A tyrosine stands out on the target's helical surface, with a ring that can pack against a partner and a hydroxyl that can take a hydrogen bond. Beside it run two leucines and an isoleucine, bordered by polar residues. The target is an N-acetylmuramoyl-L-alanine amidase from Bacteroidota, possibly just one domain of it, and the binder is an 80-residue helical miniprotein. Every structure and binding outcome here is computed, and none is measured.

Target sequence: MKNIVSLTVFALLLFSSFTTFDRKEVKIRTVVIDAGHGGKDTGCNGASAREKEVALKVALKVGELMEENIPDVKVIYTRKDDRFVELIDRAGIANKNHADLFISIHCNSGPSSAYGTETYTMGLHKTSGNLAVATRENSVILQEEDYEKNYNGFNPKSPQSHILFSLYQSAYIDNSLRFAQKVEKEFKSKVGRTSRGVKQAGFLVLWKSAMPSTLIEIGFLTNPQEEKFLNDKANQTYMASGIYRAFKEYKQELEAMN

Starting binder: MTFEEIGELIEKLAKLEKKGKDNSKEYYETAKKLFEALKENPTKRTLDLIMELFKNAFPEDSEYYEQYKEFEKEYKELVS

This is the structural model for those sequences.
């Protein structure tokens, strides 16, 4: 019965070759919330509202909702007041604190008729419009003291640079997309916003983040009706609640995969 | 290898490419280190991206083309 013994030994070798890993428990414990712009960087402006102020109010409300309703989550902010934070330091805060998710909150800018929400992950842009959003948000580095040192090696005209930067975030892109999709779904279904969908572009603030990361454009501050909506306290709460519910579902979904 | 160390390799490759040295020995050796590091926690997406990088850097007339073909064999085993 040599064939039976050889098959048994082969089966045992196959089993011993498969390392049964204990599945690592996924726990979403620490979230960094990044209110875009701040201090000398106002961001985009409407007739009366400034992006830095709207982004901060929404960011603080998101964190408040998370802390009040999800007791095992620690919230860290890149800023809680009107101060300037460099893009590299925003990702640095998230990395230093071992954040499980990075959420950057911004207002969009465009023609006065443009409207709706969009949520970005790090990646290769597919349209000139997506590139334009990233270029505008990246332009703040010119206000940073050491931007040549901190961002040297980035070449926006090089396909190789875009591949290299996508590698930096590629381990996290699936979960970034998963969260971004839930954000836009909440904005559309519960907040009643027009969703422009989930998009990708080369955002420097997302570039070196060592966790799932998104940049949320909560609406066009350059559109007067959008500005009226975004500058209203109740509507800021509705937007923040949408992000909070997206996070709650994201956390539940990932932790259920344990 | 830490996330910061991987980032340093990526930044080095970007700087070498900016200087027109993306077919140099230093570029090849740095790319090899990056590939080895990414294999420690592989995903299809990360492996696809680094293979695209190698394909662009090491075409058939490159002195590192045979080394690229070795990486391609390893890649195929990892994603199979």
């Amino acid at each position: 019965m040599k064939n039976i013994v050889s098959l048994t030994v082969f089966a045992l070798l196959l089993f011993s070759s498969f390392t049964t890993f204990d599945r690592k428990e996924v726990k979403i414990r620490t979230v960094v919330i990044d209110a875009g712009h701040g201090g000398k960087d106002t961001g985009c402006n409407g007739a009366s509202a400034r992006e830095k102020e709207v982004a901060l109010k929404v960011a603080l409300k998101v964190g408040e909702l998370m802390e009040e309703n999800i007791p095992d989550v620690k919230v860290i902010y890149t800023r809680k007041d009107d101060r300037f934070v460099e893009l590299i330091d925003r990702a640095g805060i998230a990395n230093k604190n071992h954040a499980d998710l990075f959420i950057s909150i911004h207002c969009n800018s465009g023609p006065s008729s443009a409207y709706g929400t969009e949520t970005y992950t790090m990646g290769l842009h597919k349209t000139s419009g997506n590139l334009a959003v990233a270029t505008r948000e990246n332009s703040v580095i010119l206000q940073e003291e050491d931007y040549e040192k901190n961002y040297n090696g980035f070449n926006p005209k090089s396909p190789q640079s875009h591949i290299l930067f996508s590698l930096y975030q590629s381990a996290y892109i699936d979960n970034s997309l998963r969260f971004a999709q839930k954000v836009e779904k909440e904005f559309k279904s519960k907040v009643g916003r027009t969703s422009r969908g989930v998009k990708q572009a080369g955002f420097l603030v997302l570039w070196k983040s060592a966790m799932p990361s998104t940049l949320i454009e909560i609406g066009f501050l350059t559109n007067p009706q959008e500005e009226k909506f975004l500058n209203d306290k109740a509507n800021q709460t509705y937007m923040a609640s949408g992000i909070y519910r997206a996070f709650k579902e994201y956390k539940q979904e990932l932790e259920a995969m344990n | 290898m830490t996330f910061e160390e991987i980032g340093e390799l990526i930044e080095k490759l970007a700087k070498l490419e900016k200087k027109g040295k993306d077919n140099s020995k230093e570029y090849y050796e740095t790319a090899k280190k990056l590939f080895e590091a990414l294999k420690e926690n592989p995903t299809k997406r990360t492996l696809d991206l680094i293979m695209e990088l190698f394909k662009n850097a090491f075409p058939e007339d490159s002195e590192y083309y045979e080394q690229y073909k070795e990486f391609e064999k390893e890649y195929k085993e990892l994603v199979s």

The binder meets the site with helices 1 and 3. All mutations are in the binder, and residues numbered above 80 always belong to the target. Each trial is built on and compared with the reference, the best design so far.

Trial 1 changes Gly7 to Phe and Glu11 to Trp in helix 1. Gly7 grazes the target's Tyr168, and Glu11 forms a salt bridge with Lys208. If the binder takes on both, its engagement will likely be impaired. No reliable pose emerges. Losing the charge pair or crowding in two rings could be responsible, and the reference stays.

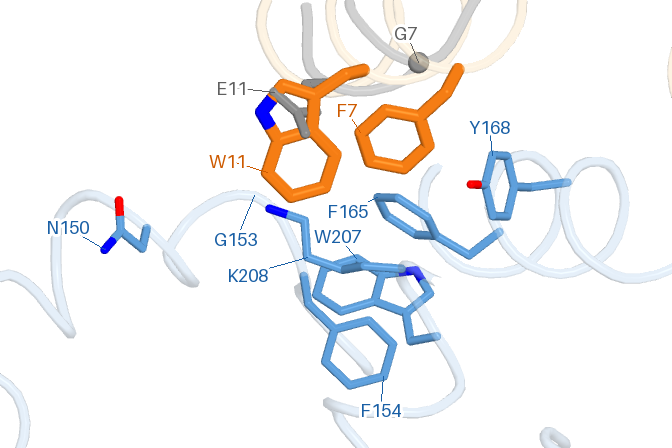
Gly7 to Phe and Glu11 to Trp near the target's Tyr168, Trp207 and Lys208, with old side chains gray, new ones orange and target residues blue. Dashes in these pictures mark polar contacts in a single prediction; the text goes by what most predictions agree on, which may be fewer bonds.

Trial 2 changes Thr46 to Ser and Leu49 to Phe in helix 3. Thr46 rests on Ser170, and Leu49 on Ser166 and Leu167. Predicted affinity increases. Ser46 makes only glancing contact, but Phe49 keeps the leucine's partners and adds Leu124, Ser170 and Ile173, while Glu11 gains a hydrogen bond to Tyr168. The ring plausibly covers more of this largely nonpolar patch, though the two mutations are not separated. Both enter the reference.

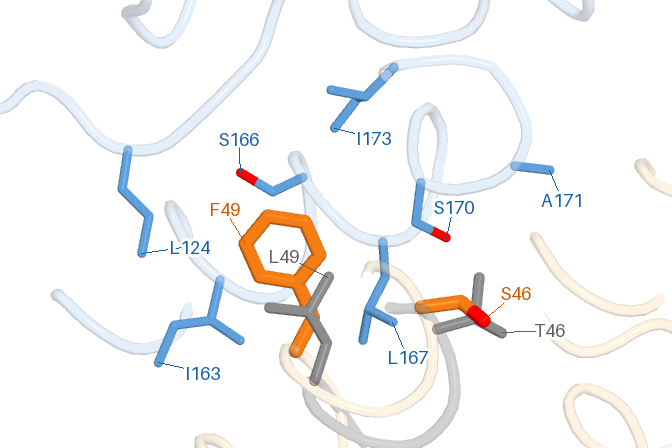
Leu49 to Phe and Thr46 to Ser beside the target's Leu124, Leu167, Ser170 and Ile173.

Trial 3 combines Glu11 to Asp, Glu17 to Thr and Ser46 to Asp. Glu11 bonds to Tyr168 and Lys208, Glu17 lies against Gln160, and Ser46 brushes Leu167 and Ser170. The set greatly weakens predicted binding and is dropped. The complex cannot be modelled with confidence. Shorter side chains at 11 and 17 may fall short of their partners, and Asp46 may put a charge too near a leucine.

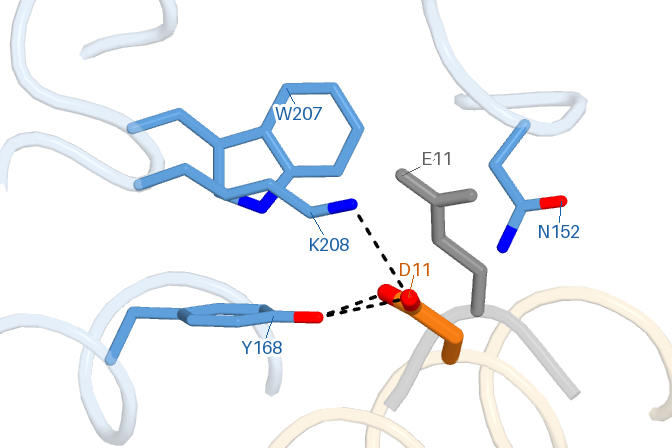
Glu11 to Asp near the target's Tyr168 and Lys208.

Trial 4 changes Arg45 to Trp. The arginine, on helix 3, lies against Ile173 and pairs with Asp174. The mutation seems favorable to binding in the model. Trp45 still hydrogen-bonds to Asp174 and spreads over Ser170, Ile173, Leu177 and Gln200, and the binder's Thr43 picks up the backbone of Ser170. An indole probably suits this spot because it offers a donor to the carboxylate and a broad face to the aliphatic residues. Trp45 is carried forward.

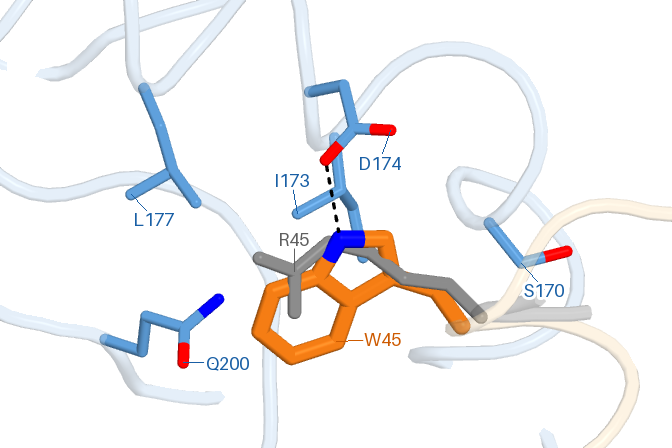
Arg45 to Trp among the target's Ile173, Asp174, Leu177 and Gln200.

Trial 5 changes Gly7 to His. In the reference, the glycine's backbone hydrogen-bonds to Tyr168. The computed outcome is a loss. His7 packs against Tyr168 and bonds to its backbone, but the binder's Phe3 loses Tyr168 and Lys208, and its Ala14 loses Gly153. A side chain here may nudge helix 1 out of place, which would also fit the earlier trial with Phe7. Glycine stays.

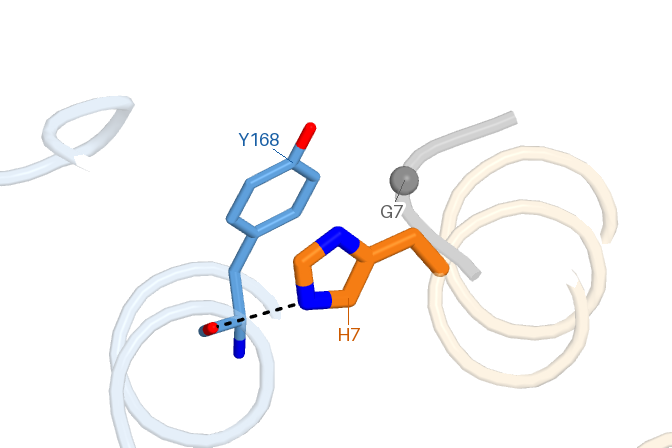
Gly7 to His next to the target's Tyr168.

Trial 6 changes Asn56 to Leu, further along helix 3, where the asparagine touches and hydrogen-bonds to Gln160. This leaves the binder's predicted hold tighter. Leu56 contacts both Pro159 and Gln160, and the binder's Asp22 now supplies a hydrogen bond to the glutamine, although Glu52 leaves Ile163. The likely benefit is nonpolar cover for the proline while Gln160 still has a polar partner. Leu56 joins the reference.

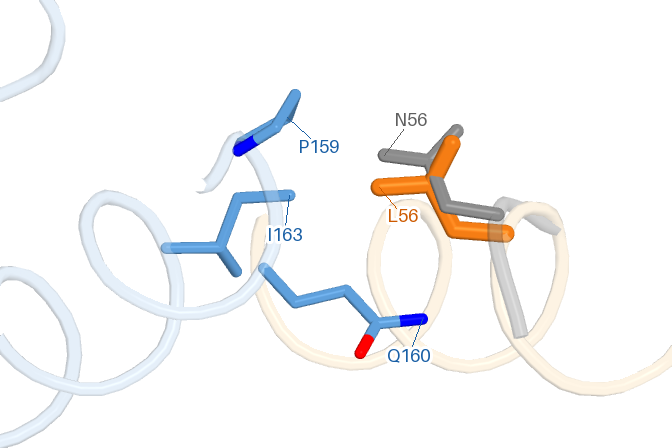
Asn56 to Leu by the target's Pro159, Gln160 and Ile163.

Trial 7 changes Leu53 to Ile. This helix 3 leucine sits against Gln160, Ile163 and Leu164. With the isomer in its place, engagement will likely be severely impaired. No dependable pose is found. Size and hydrophobicity are essentially unchanged, so shape is the probable cause: isoleucine branches next to the backbone and may fit the contour less well. Leu53 remains.

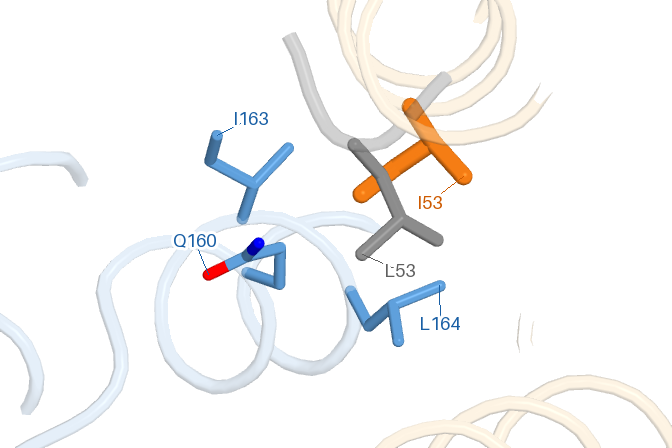
Leu53 to Ile facing the target's Gln160, Ile163 and Leu164.

Trial 8 changes Ile10 to Ala and Glu11 to Lys. Ile10 lies across Leu164, Leu167 and Tyr168, while Glu11 engages Tyr168 and Lys208. Predicted affinity falls far below the reference's, and neither mutation is kept. The binder has no convincing placement. Alanine would remove much of a central hydrophobic contact, and lysine would face Lys208 with a like charge; either could suffice.

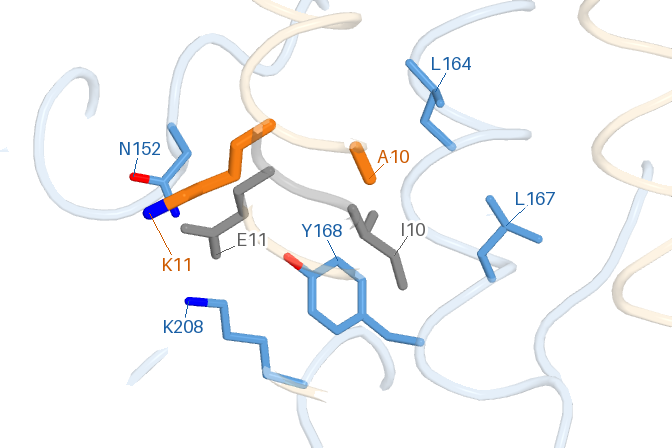
Ile10 to Ala and Glu11 to Lys near the target's Leu164, Leu167, Tyr168 and Lys208.

Trial 9 changes Asp61 to Ser, in a binder loop with no lasting target contact. It leaves predicted binding about unchanged. The serine also stays clear of the target, which presumably explains the indifference, and the reference is not replaced.

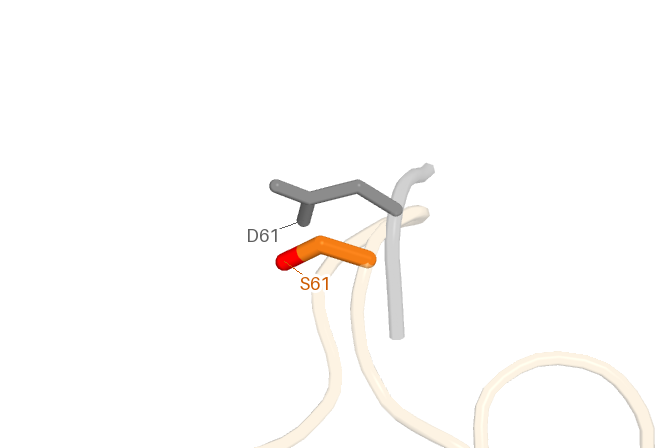
Asp61 to Ser, with no target residue close enough to draw.

Trial 10 combines Glu11 to Ala, Leu53 to Met and Leu56 to Ile. Glu11 holds Tyr168 and Lys208, and the two leucines together cover Pro159, Gln160, Ile163 and Leu164. The combination appears strongly unfavorable to computed binding and is set aside. The pose becomes uncertain. Removing a polar anchor from one helix while reshaping the packing of the other may be too much, but the blame cannot be divided.

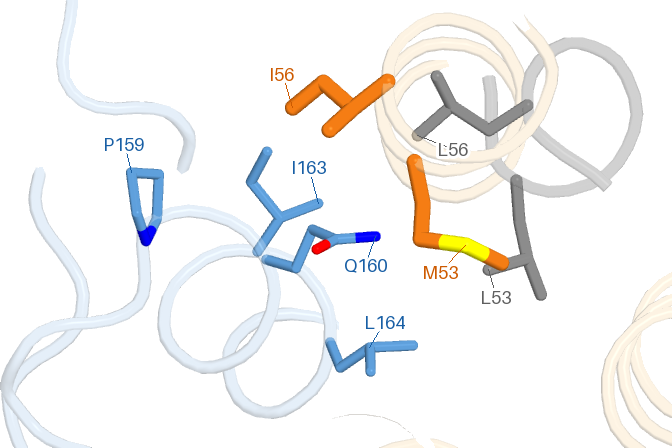
Leu53 to Met and Leu56 to Ile along the target's Pro159, Gln160, Ile163 and Leu164.

Trial 11 changes Ile10 to Thr and Leu56 to Phe. Ile10 spans Leu164, Leu167 and Tyr168, and Leu56 meets Pro159 and Gln160. The predicted outcome is a large loss, so the reference stands. Phe56 keeps the same partners, but Thr10 reaches only Leu164, and both Gly7 and Glu11 lose their hydrogen bonds to Tyr168. This suggests that a smaller, polar residue at 10 unseats helix 1, although Phe56 may contribute.

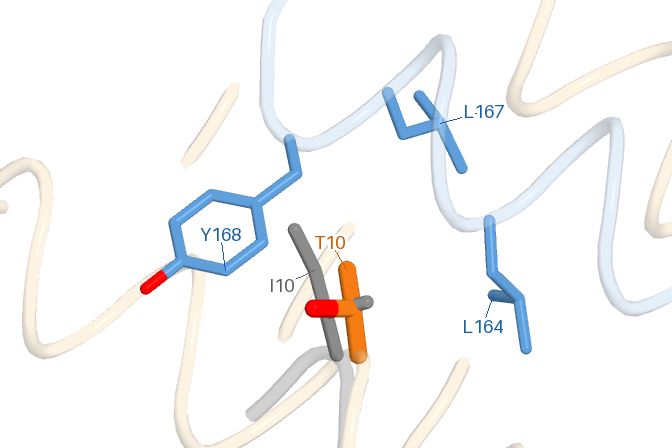
Ile10 to Thr beside the target's Leu164, Leu167 and Tyr168.

Trial 12 changes Trp45 to Arg and Ser46 to Thr, restoring two starting residues. Trp45 covers Ser170, Ile173, Leu177 and Gln200 and bonds to Asp174; Ser46 skims Leu167 and Ser170. The modelled hold becomes much looser, and both reversions are discarded. No trustworthy pose remains. Giving up the indole's packing probably matters, but the contacts do not explain so steep a fall with residues the starting design tolerates.

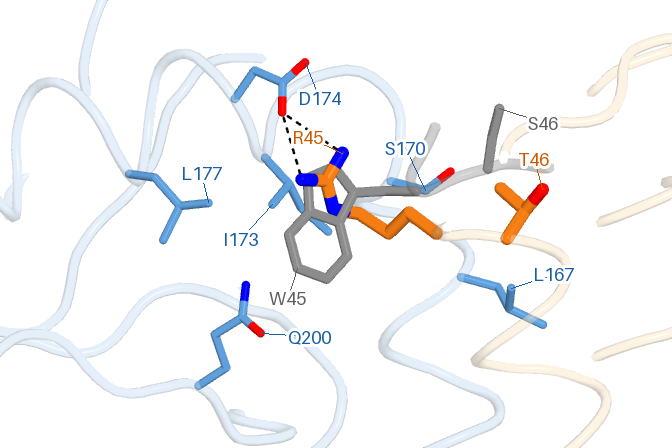
Trp45 to Arg and Ser46 to Thr near the target's Ser170, Ile173, Asp174 and Leu177.

Trial 13 changes Phe3 to Tyr and Glu11 to Pro. Phe3, at the start of helix 1, contacts Tyr168, Tyr172 and the stretch from Lys208 to Ala210, while Glu11 bonds to Tyr168 and Lys208. With this pair, engagement is expected to be badly impaired. Tyr3 has no consistent contact, and Pro11 touches Asn152 and Tyr168 without either of the glutamate's bonds. Proline also lacks the amide hydrogen that a helix needs, so it may distort this one. Neither is retained.

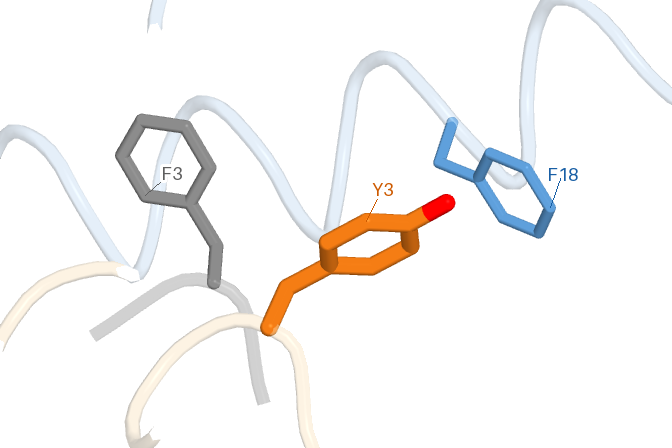
Phe3 to Tyr, with the old binder laid onto the new pose and the target's Phe18 drawn.

Trial 14 combines Phe3 to Gln, Thr43 to Asn and Asp61 to Ser. Phe3 has the broad contacts just described, Thr43 reaches from a loop to touch Ala171 and bond to the Ser170 backbone, and Asp61 is away from the target. Predicted affinity rises. Yet Gln3 only brushes Ala171, Asn43 only brushes Ser170 and Ala171, and Ser61, neutral by itself earlier, still has no steady partner. The contacts do not account for the gain, though Phe3's packing is evidently dispensable here. All three enter the reference.

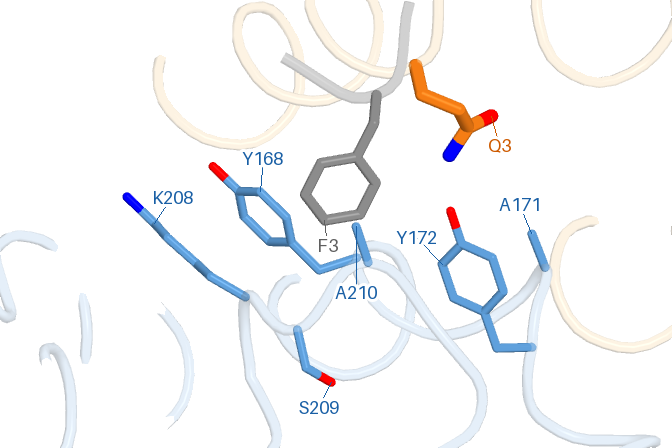
Phe3 to Gln near the target's Tyr168, Ala171, Tyr172 and Lys208.

Trial 15 changes Trp45 to Asp and Leu53 to Phe. Trp45 occupies the patch around Ile173 and Asp174, and Leu53 meets Gln160, Ile163 and Leu164. The pair sharply weakens predicted binding and is not adopted. Asp45 loses the indole's packing and sits close to Asp174, where repulsion is likely. Phe53 misses Ile163, and elsewhere Glu11 lets go of Tyr168 and Asp22 loses its bond to Gln160. Both charge and shape may be at fault.

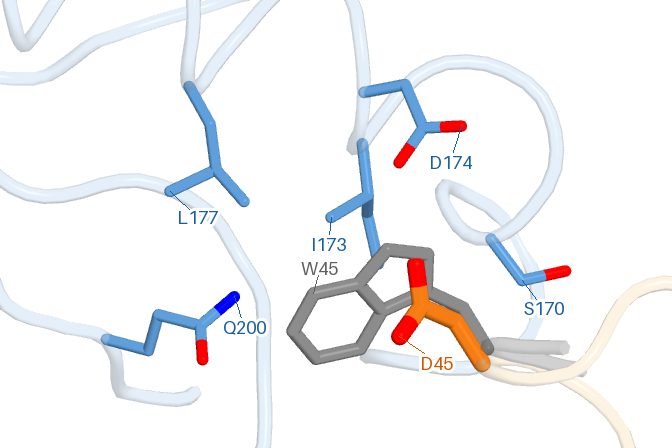
Trp45 to Asp by the target's Ile173, Asp174 and Leu177.

Trial 16 combines Glu17 to Arg, Asn43 to Tyr and Phe49 to Met. Glu17 bonds to Ser158 and touches Gln160, Asn43 skims Ser170 and Ala171, and Phe49 covers Leu124, Ser166, Leu167, Ser170 and Ile173. In the model, these seem highly unfavorable to binding, and the reference stays. There is no credible pose to inspect. Losing the carboxylate at 17 or the flat ring at 49 is a reasonable suspect, as is added bulk at 43.

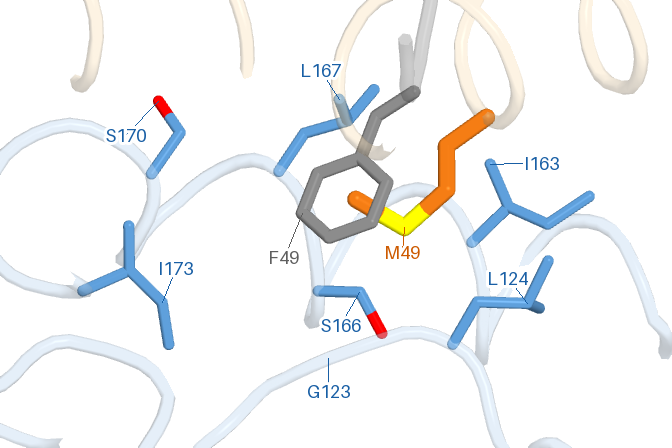
Phe49 to Met among the target's Leu124, Ser166, Leu167 and Ile173.

Trial 17 changes Ala14 to Met and Glu52 to Lys. Ala14, on helix 1, touches Gly153, and Glu52, on helix 3, touches Ile163. The predicted outcome is a gain. Met14 extends to Leu164 and Trp207 as well as Gly153, and Lys52 adds Leu124 to Ile163. Methionine probably fills nonpolar space that alanine leaves open, while lysine seems to pack with its aliphatic stem. Their shares are unresolved, and both are carried forward.

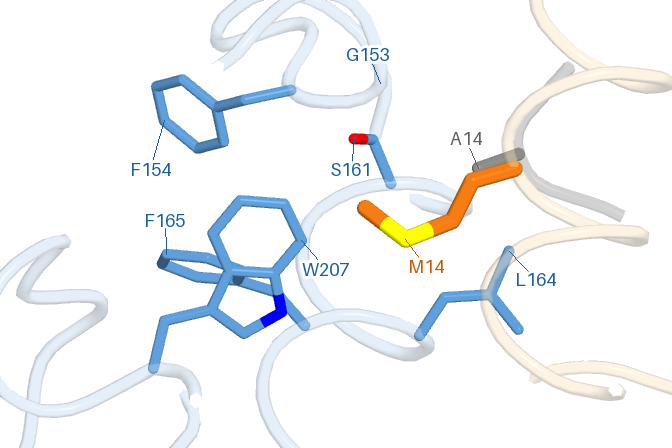
Ala14 to Met near the target's Gly153, Leu164 and Trp207.

Trial 18 combines Leu13 to Phe, Glu17 to Asp and Phe49 to Leu. Leu13 touches Leu164, Glu17 engages Ser158 and Gln160, and Phe49 stretches from Leu124 to Ile173. These leave the predicted hold looser, and none is kept. Phe13 finds no new partner, Asp17 loses the Ser158 bond, and Leu49 gives up Ser170 and Ile173. Met14 also slips off Gly153 and Trp207. Reduced reach at 17 and 49 is a plausible explanation.

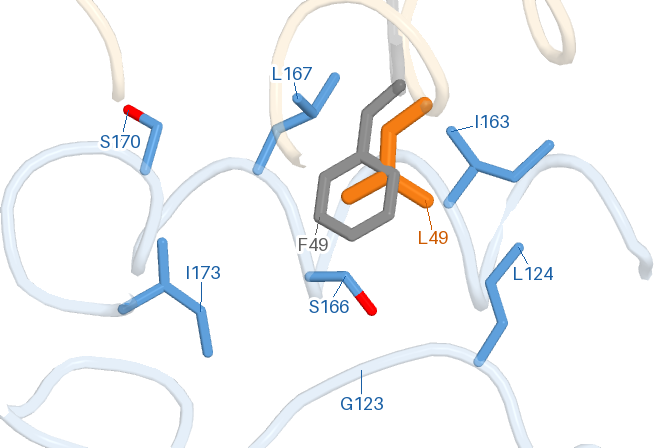
Phe49 to Leu beside the target's Leu124, Leu167, Ser170 and Ile173.

The best design overall comes from trial 17. It carries Gln3, Met14, Asn43, Trp45, Ser46, Phe49, Lys52, Leu56 and Ser61, and it is predicted to bind far better than the start, with a confidently modelled interface.

Final binder: MTQEEIGELIEKLMKLEKKGKDNSKEYYETAKKLFEALKENPNKWSLDFIMKLFKLAFPESSEYYEQYKEFEKEYKELVS

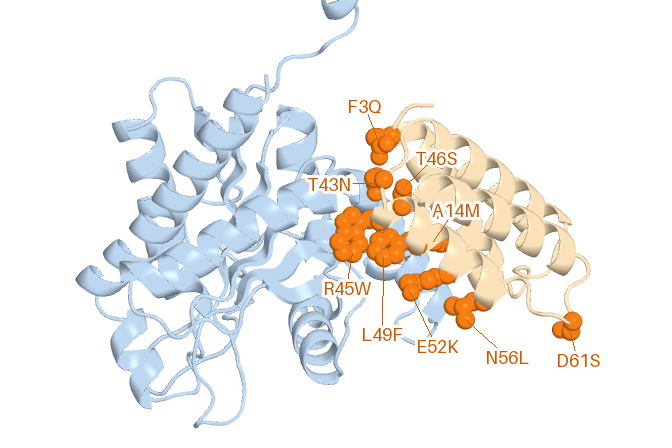
The final complex, with the target pale blue, the binder pale orange and side chains that differ from the start as orange spheres.

For this target, the predictions favor a closely fitted hydrophobic center over Ile163, Leu164, Leu167 and Tyr168, supplied by the binder's Ile10, Leu13 and Leu53. Around it they favor tryptophan at 45 to pack on Ile173 and Leu177 and bond to Asp174, and leucine at 56 against Pro159, each supported by a single mutation. Combined mutations also support an aromatic ring at 49, methionine at 14 reaching Trp207, and lysine at 52.

At the rim, the favored designs keep full-length glutamates at 11, for Tyr168 and Lys208, and at 17, for Ser158, though neither is tested alone. The binder's Lys18 bonds to Asn152, and its Asp22 and Tyr27 to Gln160. The predictions argue against bulk at 7 and even isoleucine at 53. Less directly, they discourage a small or polar residue at 10, proline within helix 1, and like charges facing Lys208 or Asp174.